Q: A tryptophan sits on a helix of an HD domain-containing protein from Streptomyces mirabilis, and a nanobody is designed against that patch.

The target is: MRARRRLAPRPSERRSATPSLHGVLAVVRTHHPDADVSLIQHAHDEAAVWHAGQTRRSGDPFLTHCLAVAAIVTDIGMPPSVICAAVLHDIDDTPCPPGRVAEHFGQEIADLISAVRAAKLAATPPTALNFGVARSLAFKPTREEAVLAIRLADRLHNLRTIAFGAPDQAVPRGP

The starting nanobody is: QVQLVESGGGLVQPGRSLRLSCAASGYDISLSAMAWYRQAPGKQRELVASILSDGYTKYADSVKGRFTISRDNGKNTVYLQMNSLKPEDTAVYYCNVYAGDYWGQGTQVTVSS

In silico complex, binder last:
């Protein structure tokens, strides 16, 4: 066994160490058994293409962050539209053409992404108080609840990665 | 069981063309973005081209104008047409299904005078 490559099964022997689309879809099916998950797959594919070449300071592909945020909102039972917005929440940091998200995912998802970005730029810290309540209303959250869920998920993943490095900005891997 | 099988690689002279194929089984490629990656010895694997389910294509700067990705959903196959090949295109080329992170075994392309 290679020393650091794992695994000495540490407490950090993490369940599902790297979030994946397959893992997200499996949990979606437990919360929404009849959901057509194709939209989430398409959101993943867009994020993968447009974030290609971008890395976090940890060296991980930026898509890893997108999927981690999506996994968190999925785990609390948020609907597919919120999960798509979570996957795509940093799409404006990519060369993705303006209007493409609205064209392929609808204006509701595009507006949610814009609201998340606006709230993040306002530097208002999200509160965790309503997060547990939002889980009980997950089938039809308000826009404000969806924004809060995505912001809390984004912050939670950033805090988890601070334990191993500085918080990220999306940085192209190079020209 | 998802399998991706690349073919069409070989040894060619600079300036020539090759067409790579990636035949998928156990997965309907119309449901996913598809990509070609390449890895030269001692280098990291790099994205060459991708095609979204709506047909939108994106290319690495080093191959723009020379390479074309395409798909035939009826044959469940993705192609990479490689024209005006250069020695720096020498690598193992891999097909990838973005959804589910499936990879083929790779096909060797060698461009050498």
């Amino acid at each position: 066994m290679r020393a650091r490559r794992r695994l000495a099964p540490r407490p950090s022997e993490r369940r599902s160490a790297t979030p994946s689309l397959h893992g997200v879809l499996a949990v979606v099916r437990t919360h929404h058994p009849d959901a057509d998950v194709s939209l989430i797959q398409h959101a993943h594919d867009e994020a993968a293409v447009w974030h290609a070449g971008q890395t976090r300071r940890s060296g991980d592909p930026f898509l890893t962050h997108c999927l981690a945020v999506a996994a968190i909102v999925t785990d609390i039972g948020m609907p597919p539209s919120v999960i798509c917005a979570a996957v795509l929440h940093d799409i404006d940091d990519t060369p993705c053409p303006p209007g493409r998200v609205a064209e392929h995912f609808g204006q509701e998802i595009a507006d949610l992404i814009s609201a998340v970005r606006a709230a993040k730029l306002a530097a208002t810290p999200p509160t965790a108080l309503n997060f547990g309540v939002a889980r009980s209303l997950a089938f039809k959250p308000t826009r404000e609840e969806a924004v809060l869920a995505i912001r809390l998920a984004d912050r939670l993943h950033n805090l988890r990665t601070i334990a191993f490095g500085a918080p990220d900005q999306a940085v192209p891997r190079g020209p | 069981q998802v399998q991706l099988v690349e073919s069409g690689g070989g040894l060619v002279q600079p300036g020539r063309s090759l067409r790579l194929s990636c035949a998928a089984s156990g997965y309907d490629i119309s449901l996913s973005a598809m990509a070609w990656y390449r890895q030269a010895p001692g280098k990291q694997r790099e994205l060459v081209a991708s095609i979204l389910s709506d047909g939108y294509t994106k290319y690495a700067d080093s191959v723009k104008g020379r390479f074309t990705i395409s798909r035939d959903n009826g044959k469940n196959t993705v192609y990479l047409q490689m024209n005006s090949l250069k020695p720096e295109d020498t690598a193992v080329y891999y097909c990838n299904v973005y959804a589910g992170d499936y990879w083929g075994q790779g096909t060797q392309v060698t461009v050498s005078s």

How are its mutations judged?

A: Structures and outcomes alike are computed, not measured. Each step alters the running best, and the nanobody's contacts are always with target residues. Numbering is sequential along each chain, not by antibody convention.

Q: Serine 53 to glutamate changes a CDR2 residue that grazes target His42. Does it tend to improve or spoil binding?

A: It is predicted to spoil it. No reliable pose emerges; the added charge may be unwelcome near target Asp45.

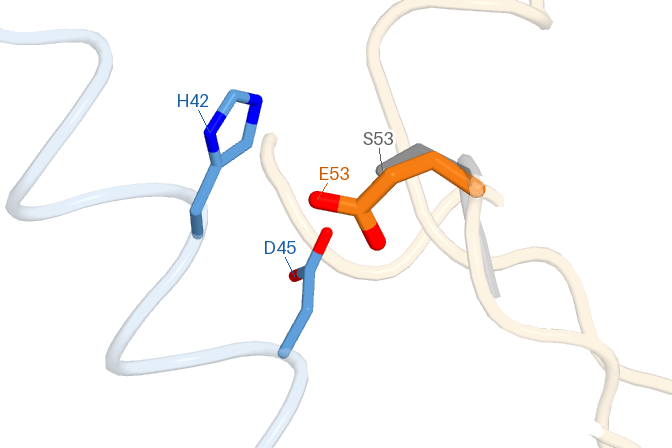
Serine 53 to glutamate near His42 and Asp45, with the old side chain gray, the new orange and target residues blue. Here and below, any dashes link polar atoms that lie close in one sampled model; the text goes by what most predictions agree on, which may be fewer bonds.

Q: Lys58 in CDR2 rests on target Val49 and hydrogen bonds to its backbone. Is lysine 58 to valine likely to gain or lose affinity?

A: A large gain is predicted, making this the running best. Val58 gives up the hydrogen bond but meets both Val49 and Trp50, a greasy surface that probably prefers a compact nonpolar partner.

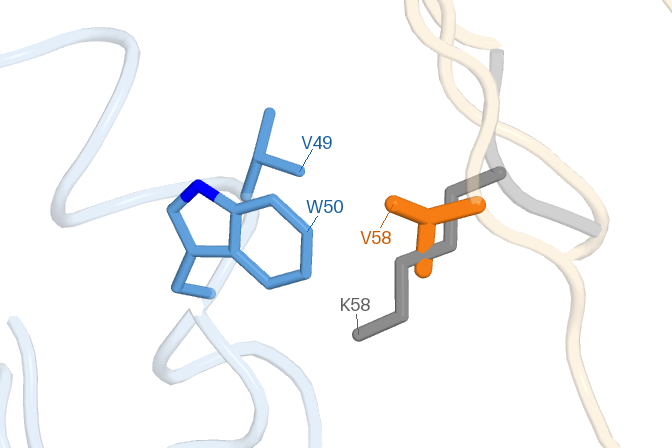
Lysine 58 to valine beside target Val49 and Trp50.

Q: Ser50 in CDR2 also touches target Val49. With serine 50 to tryptophan, which way would binding move?

A: Far downward, in the prediction. No convincing pose forms, presumably because the bulky ring lacks room.

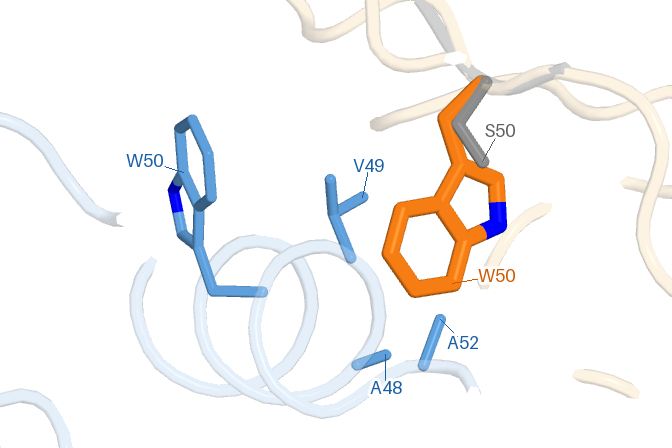
Serine 50 to tryptophan, overlaid on the earlier pose, near target Ala48, Val49 and Trp50.

Q: Tyr98 in CDR3 lies against target Ala48 and Val49. Does tyrosine 98 to phenylalanine keep, gain or lose binding?

A: It is expected to lose binding. Phe98 retains both contacts and adds Asp45, so contacts don't explain the loss.

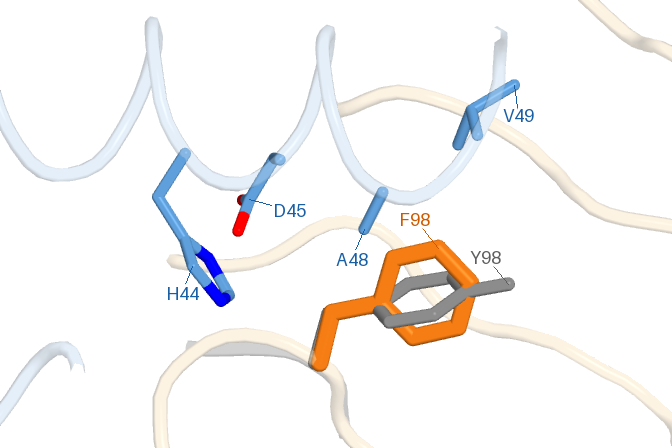
Tyrosine 98 to phenylalanine near target Asp45, Ala48 and Val49.

Q: Ala33 in CDR1 nestles against target Asp45 with a backbone hydrogen bond, Ser50 touches Val49, and Tyr56 in CDR2 covers Trp50, Pro97 and Arg100. Could alanine 33 to tyrosine, serine 50 to aspartate and tyrosine 56 to leucine cost some grip?

A: Yes, the predicted grip loosens greatly, leaving no dependable pose. Crowding at Asp45 or charge against Val49 could contribute, but neither is isolated.

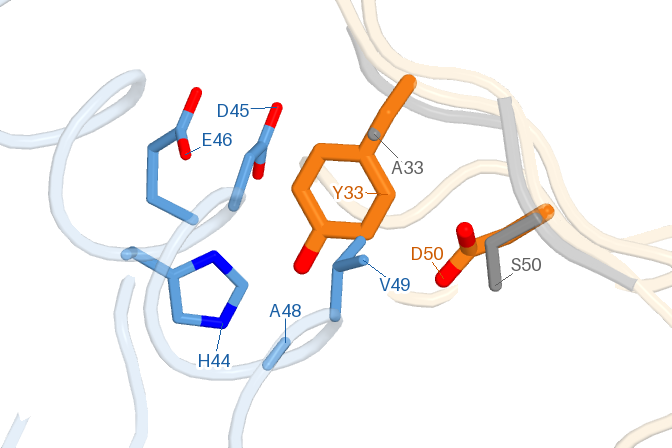
Alanine 33 to tyrosine and serine 50 to aspartate, overlaid on the earlier pose, near target Asp45 and Val49.

Q: In CDR1, Tyr27 brushes target Gln41 and Leu31's backbone hydrogen bonds to it; Val58 meets Val49 and Trp50. How do tyrosine 27 to glutamate, leucine 31 to methionine and valine 58 to isoleucine compare with the running best?

A: They are predicted to outperform it, and all carry forward. Glu27 has no lasting contact, Met31 skims Gln41, His42 and Asp45, and Ile58 keeps valine's partners. These contacts don't account for the gain.

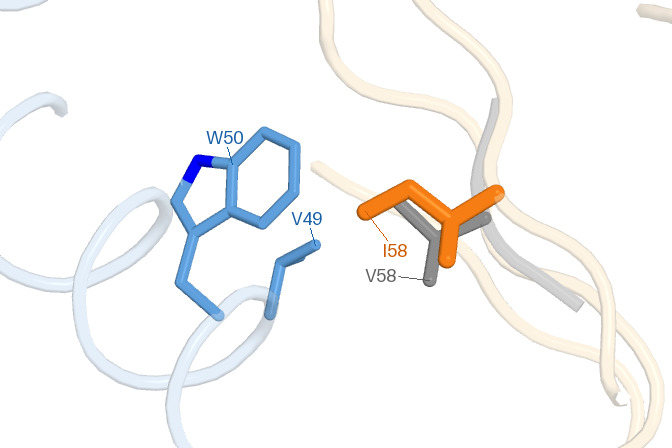
Valine 58 to isoleucine beside target Val49 and Trp50.

Q: Does tyrosine 98 to isoleucine, replacing the ring against target Ala48 and Val49, improve or spoil binding?

A: It spoils predicted binding. Ile98 only skims His44, Asp45, Ala48 and Val49, while nanobody Ala33 loses its hydrogen bond and Leu52 its contact with Glu46. Tyrosine, hydroxyl included, may seat the nanobody better.

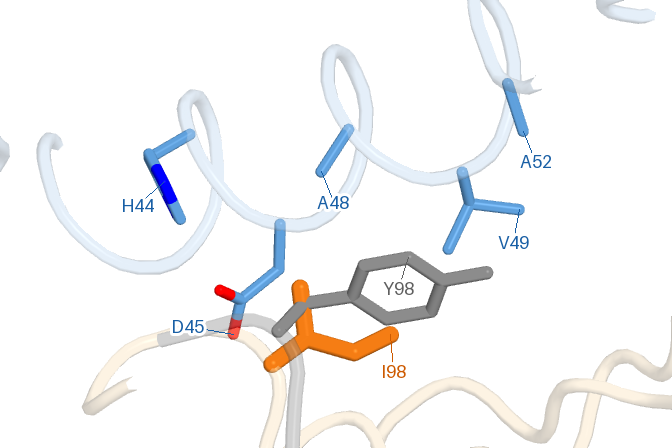
Tyrosine 98 to isoleucine near target His44, Asp45, Ala48 and Val49.

Q: Ala33 holds target Asp45, Leu52 in CDR2 touches Glu46 and Val49, and Tyr98 meets Ala48 and Val49. Would alanine 33 to lysine, leucine 52 to valine and tyrosine 98 to phenylalanine gain or lose affinity?

A: A large loss is predicted, with no credible pose. Lysine could complement Asp45's charge but may not fit; the blame can't be divided.

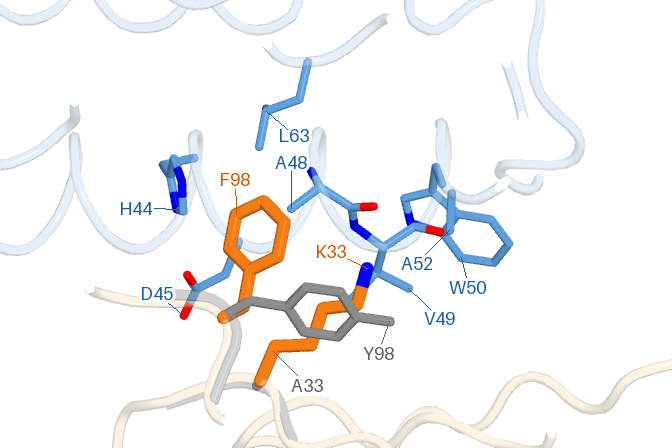
Alanine 33 to lysine and tyrosine 98 to phenylalanine, overlaid on the earlier pose, near target Asp45, Ala48 and Val49.

Q: Ile58 sits against target Val49 and Trp50. Where would isoleucine 58 to valine move binding?

A: Upward, by prediction, giving a new running best. Val58 keeps both partners and nanobody Leu52 now reaches Asp45, so the smaller residue may allow closer seating. The earlier gain therefore seems to come from Glu27, Met31 or both.

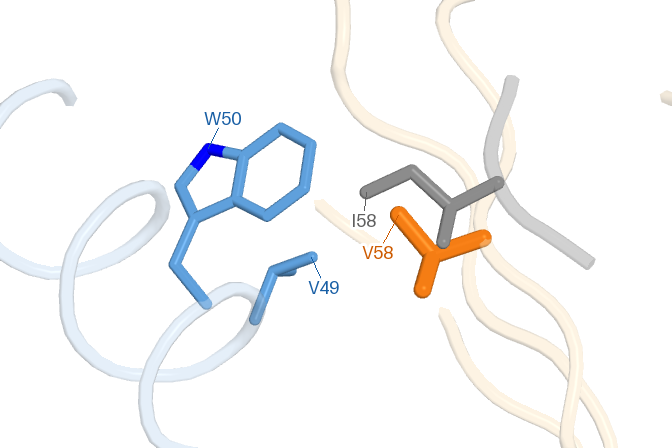
Isoleucine 58 to valine beside target Val49 and Trp50.

Q: Met31's backbone now hydrogen bonds to target Gln41, Leu52 spans Asp45, Glu46, Val49 and Trp50, and Asp101 in CDR3 has no stable contact. Do methionine 31 to leucine, leucine 52 to isoleucine and aspartate 101 to glycine keep, gain or lose binding?

A: They are expected to lose a great deal. Leu31 merely brushes the helix, Ile52 misses Asp45, and Gly101 stays unengaged. Nanobody Ser32 also loses its bond to Gln41, and Val58 its contact with Val49, suggesting widespread loosening.

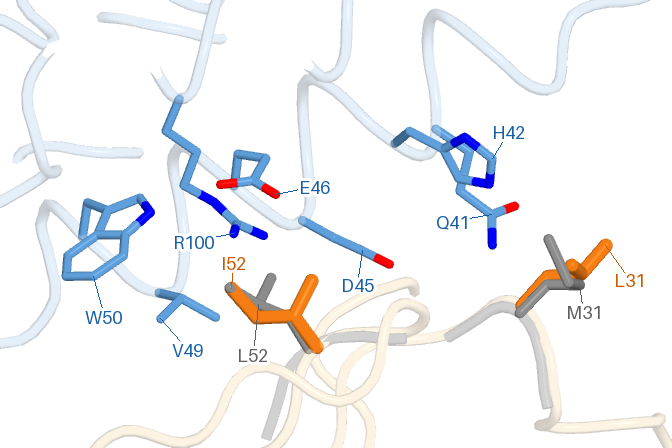
Methionine 31 to leucine and leucine 52 to isoleucine near target Gln41, Asp45 and Val49.

Q: Ala33 holds target Asp45, Leu52 spans the helix, and Tyr56 covers Trp50, Pro97 and Arg100. Could alanine 33 to methionine, leucine 52 to asparagine and tyrosine 56 to tryptophan cost grip?

A: Yes, the modelled grip weakens sharply, and the pose is uncertain. Extra bulk or lost nonpolar contact could be responsible.

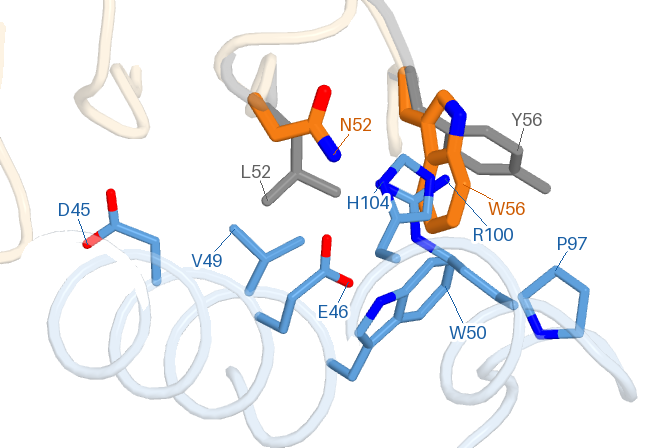
Leucine 52 to asparagine and tyrosine 56 to tryptophan, overlaid on the earlier pose, near target Val49, Trp50 and Arg100.

Q: Asp54 in CDR2 forms a salt bridge with target Arg100 and hydrogen bonds to His104; Tyr56 lies on Trp50, and Tyr98 on Ala48 and Val49. How do aspartate 54 to proline, tyrosine 56 to glutamine and tyrosine 98 to serine compare?

A: They are predicted to fall far below the running best. In a different pose, Pro54 grazes Asp45, Ser98 grazes Leu63, and Gln56 finds no steady partner. Removing a charge pair and two rings probably leaves too little anchorage.

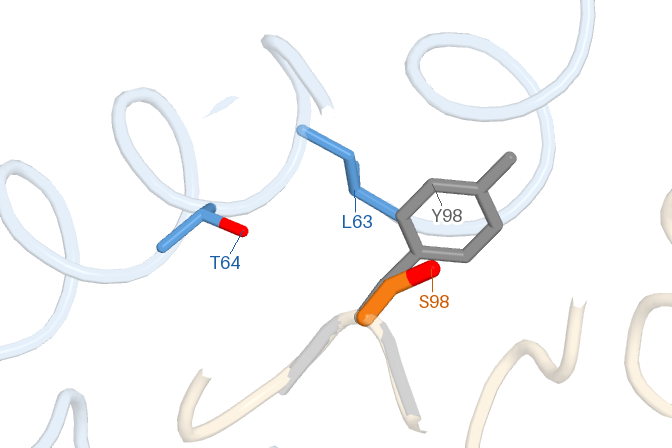
Tyrosine 98 to serine near target Leu63 and Thr64, with the old binder overlaid on the new pose.

Q: Ser32 in CDR1 hydrogen bonds to target Gln41, Ala99 in CDR3 touches it, and Ser50 meets Val49. Do serine 32 to lysine, serine 50 to isoleucine and alanine 99 to glutamine improve or spoil binding?

A: They spoil predicted binding badly, with no trustworthy pose. All three add bulk, so crowding is plausible.

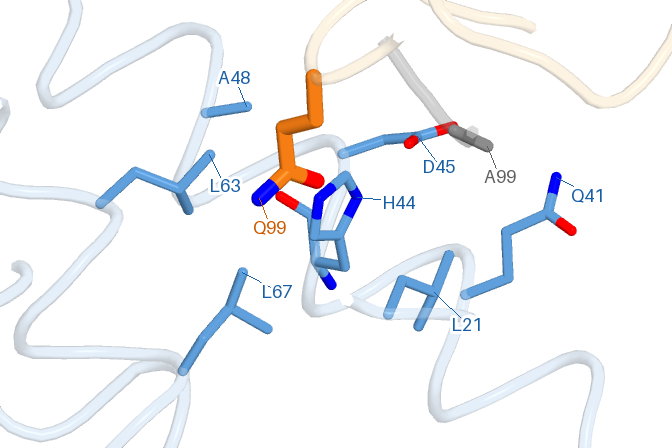
Alanine 99 to glutamine, overlaid on the earlier pose, near target Gln41, His44 and Asp45.

Q: Would tyrosine 56 to aspartate, replacing the ring on target Trp50, Pro97 and Arg100, gain or lose affinity?

A: It is predicted to lose affinity. Asp56 forms a salt bridge with Arg100, but the pose shifts and nanobody Leu52 leaves Asp45. The charge pair apparently cannot replace the ring's broad contact.

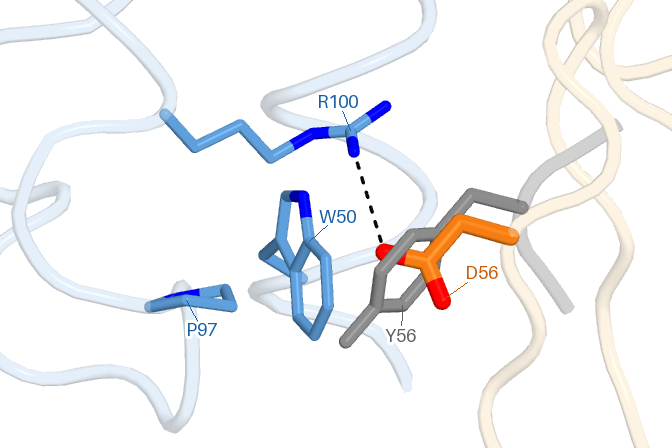
Tyrosine 56 to aspartate near target Trp50, Pro97 and Arg100.

Q: Leu52 touches target Asp45, Glu46, Val49 and Trp50. Which way would leucine 52 to tryptophan move binding?

A: Steeply downward, in the prediction. No reliable pose remains; tryptophan probably overfills the space.

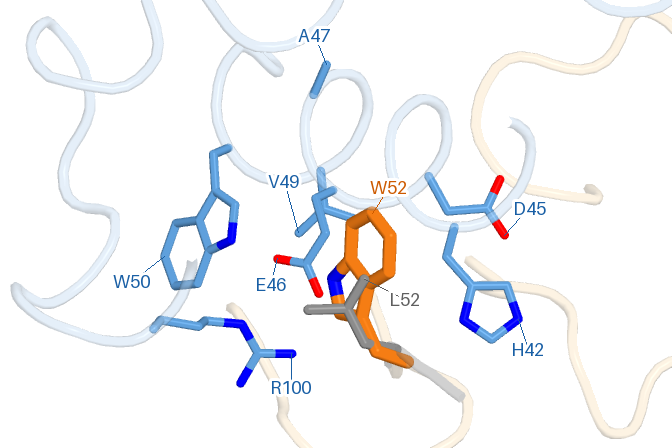
Leucine 52 to tryptophan, overlaid on the earlier pose, near target Asp45, Glu46, Val49 and Trp50.

Q: Glu27 has no steady contact, Met31's backbone bonds to target Gln41, and Val58 meets Val49 and Trp50. Do glutamate 27 to tyrosine, methionine 31 to leucine and valine 58 to asparagine keep, gain or lose binding?

A: A heavy loss is expected, without a convincing pose. Tyr27 and Leu31 allowed one earlier alongside Val58, which points to polar asparagine suiting the greasy patch poorly.

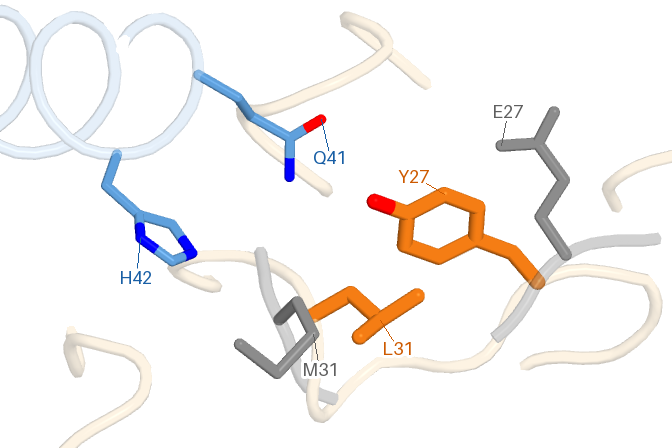
Glutamate 27 to tyrosine and methionine 31 to leucine near target Gln41 and His42.

Q: Ser32 hydrogen bonds to target Gln41. Could serine 32 to asparagine cost grip?

A: No, the predicted grip stays about the same, and Ser32 remains. The pose shifts and Asn32 just brushes Gln41 and Asp45, so that bond seems dispensable.

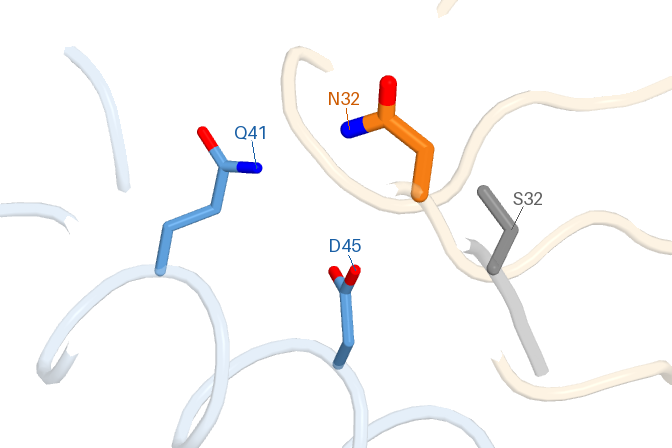
Serine 32 to asparagine near target Gln41 and Asp45.

Q: How does leucine 52 to proline, at the residue spanning target Asp45, Glu46, Val49 and Trp50, compare with the running best?

A: It is predicted to underperform by far. The pose changes, and Pro52 only grazes His42. Proline lacks leucine's reach and may distort CDR2.

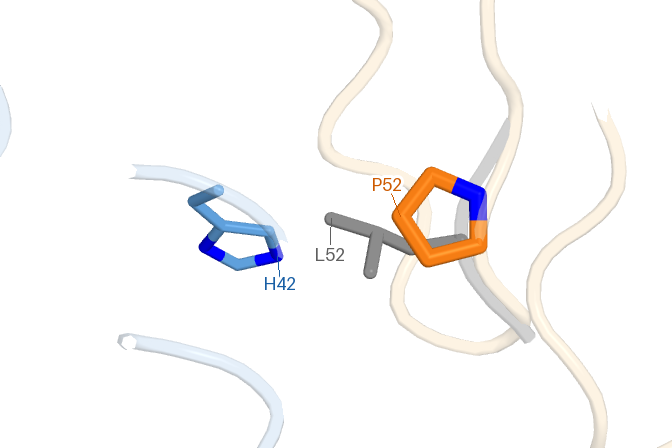
Leucine 52 to proline near target His42, with the old binder overlaid on the new pose.

Q: Which design is best overall?

A: The one carrying tyrosine 27 to glutamate, leucine 31 to methionine and lysine 58 to valine, predicted to bind far better than the start, with a confidently modelled interface.

Its sequence is: QVQLVESGGGLVQPGRSLRLSCAASGEDISMSAMAWYRQAPGKQRELVASILSDGYTVYADSVKGRFTISRDNGKNTVYLQMNSLKPEDTAVYYCNVYAGDYWGQGTQVTVSS

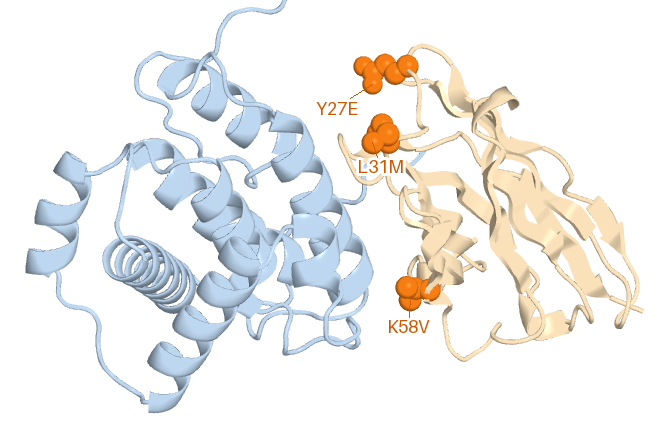
The final complex, target pale blue and nanobody pale orange, with side chains changed from the start as orange spheres.

Q: What does this target want from a binder?

A: The predictions favor closely fitted nonpolar cover for target Val49 and Trp50, from valine at nanobody position 58 and leucine at 52, flanked by tyrosines at 56 and 98. Nanobody Ser50 appears best left small, as does Ala33, though it changes only in combinations. Around this core, nanobody Asp54 pairs with target Arg100 and His104, and CDR1 hydrogen bonds to Gln41 and Asp45; Glu27 and Met31 are favored as a pair.

The predictions disfavor tryptophan at 50 or 52, proline at 52, glutamate at 53, lysine or asparagine at 58, and trading the ring at 56 for a salt bridge.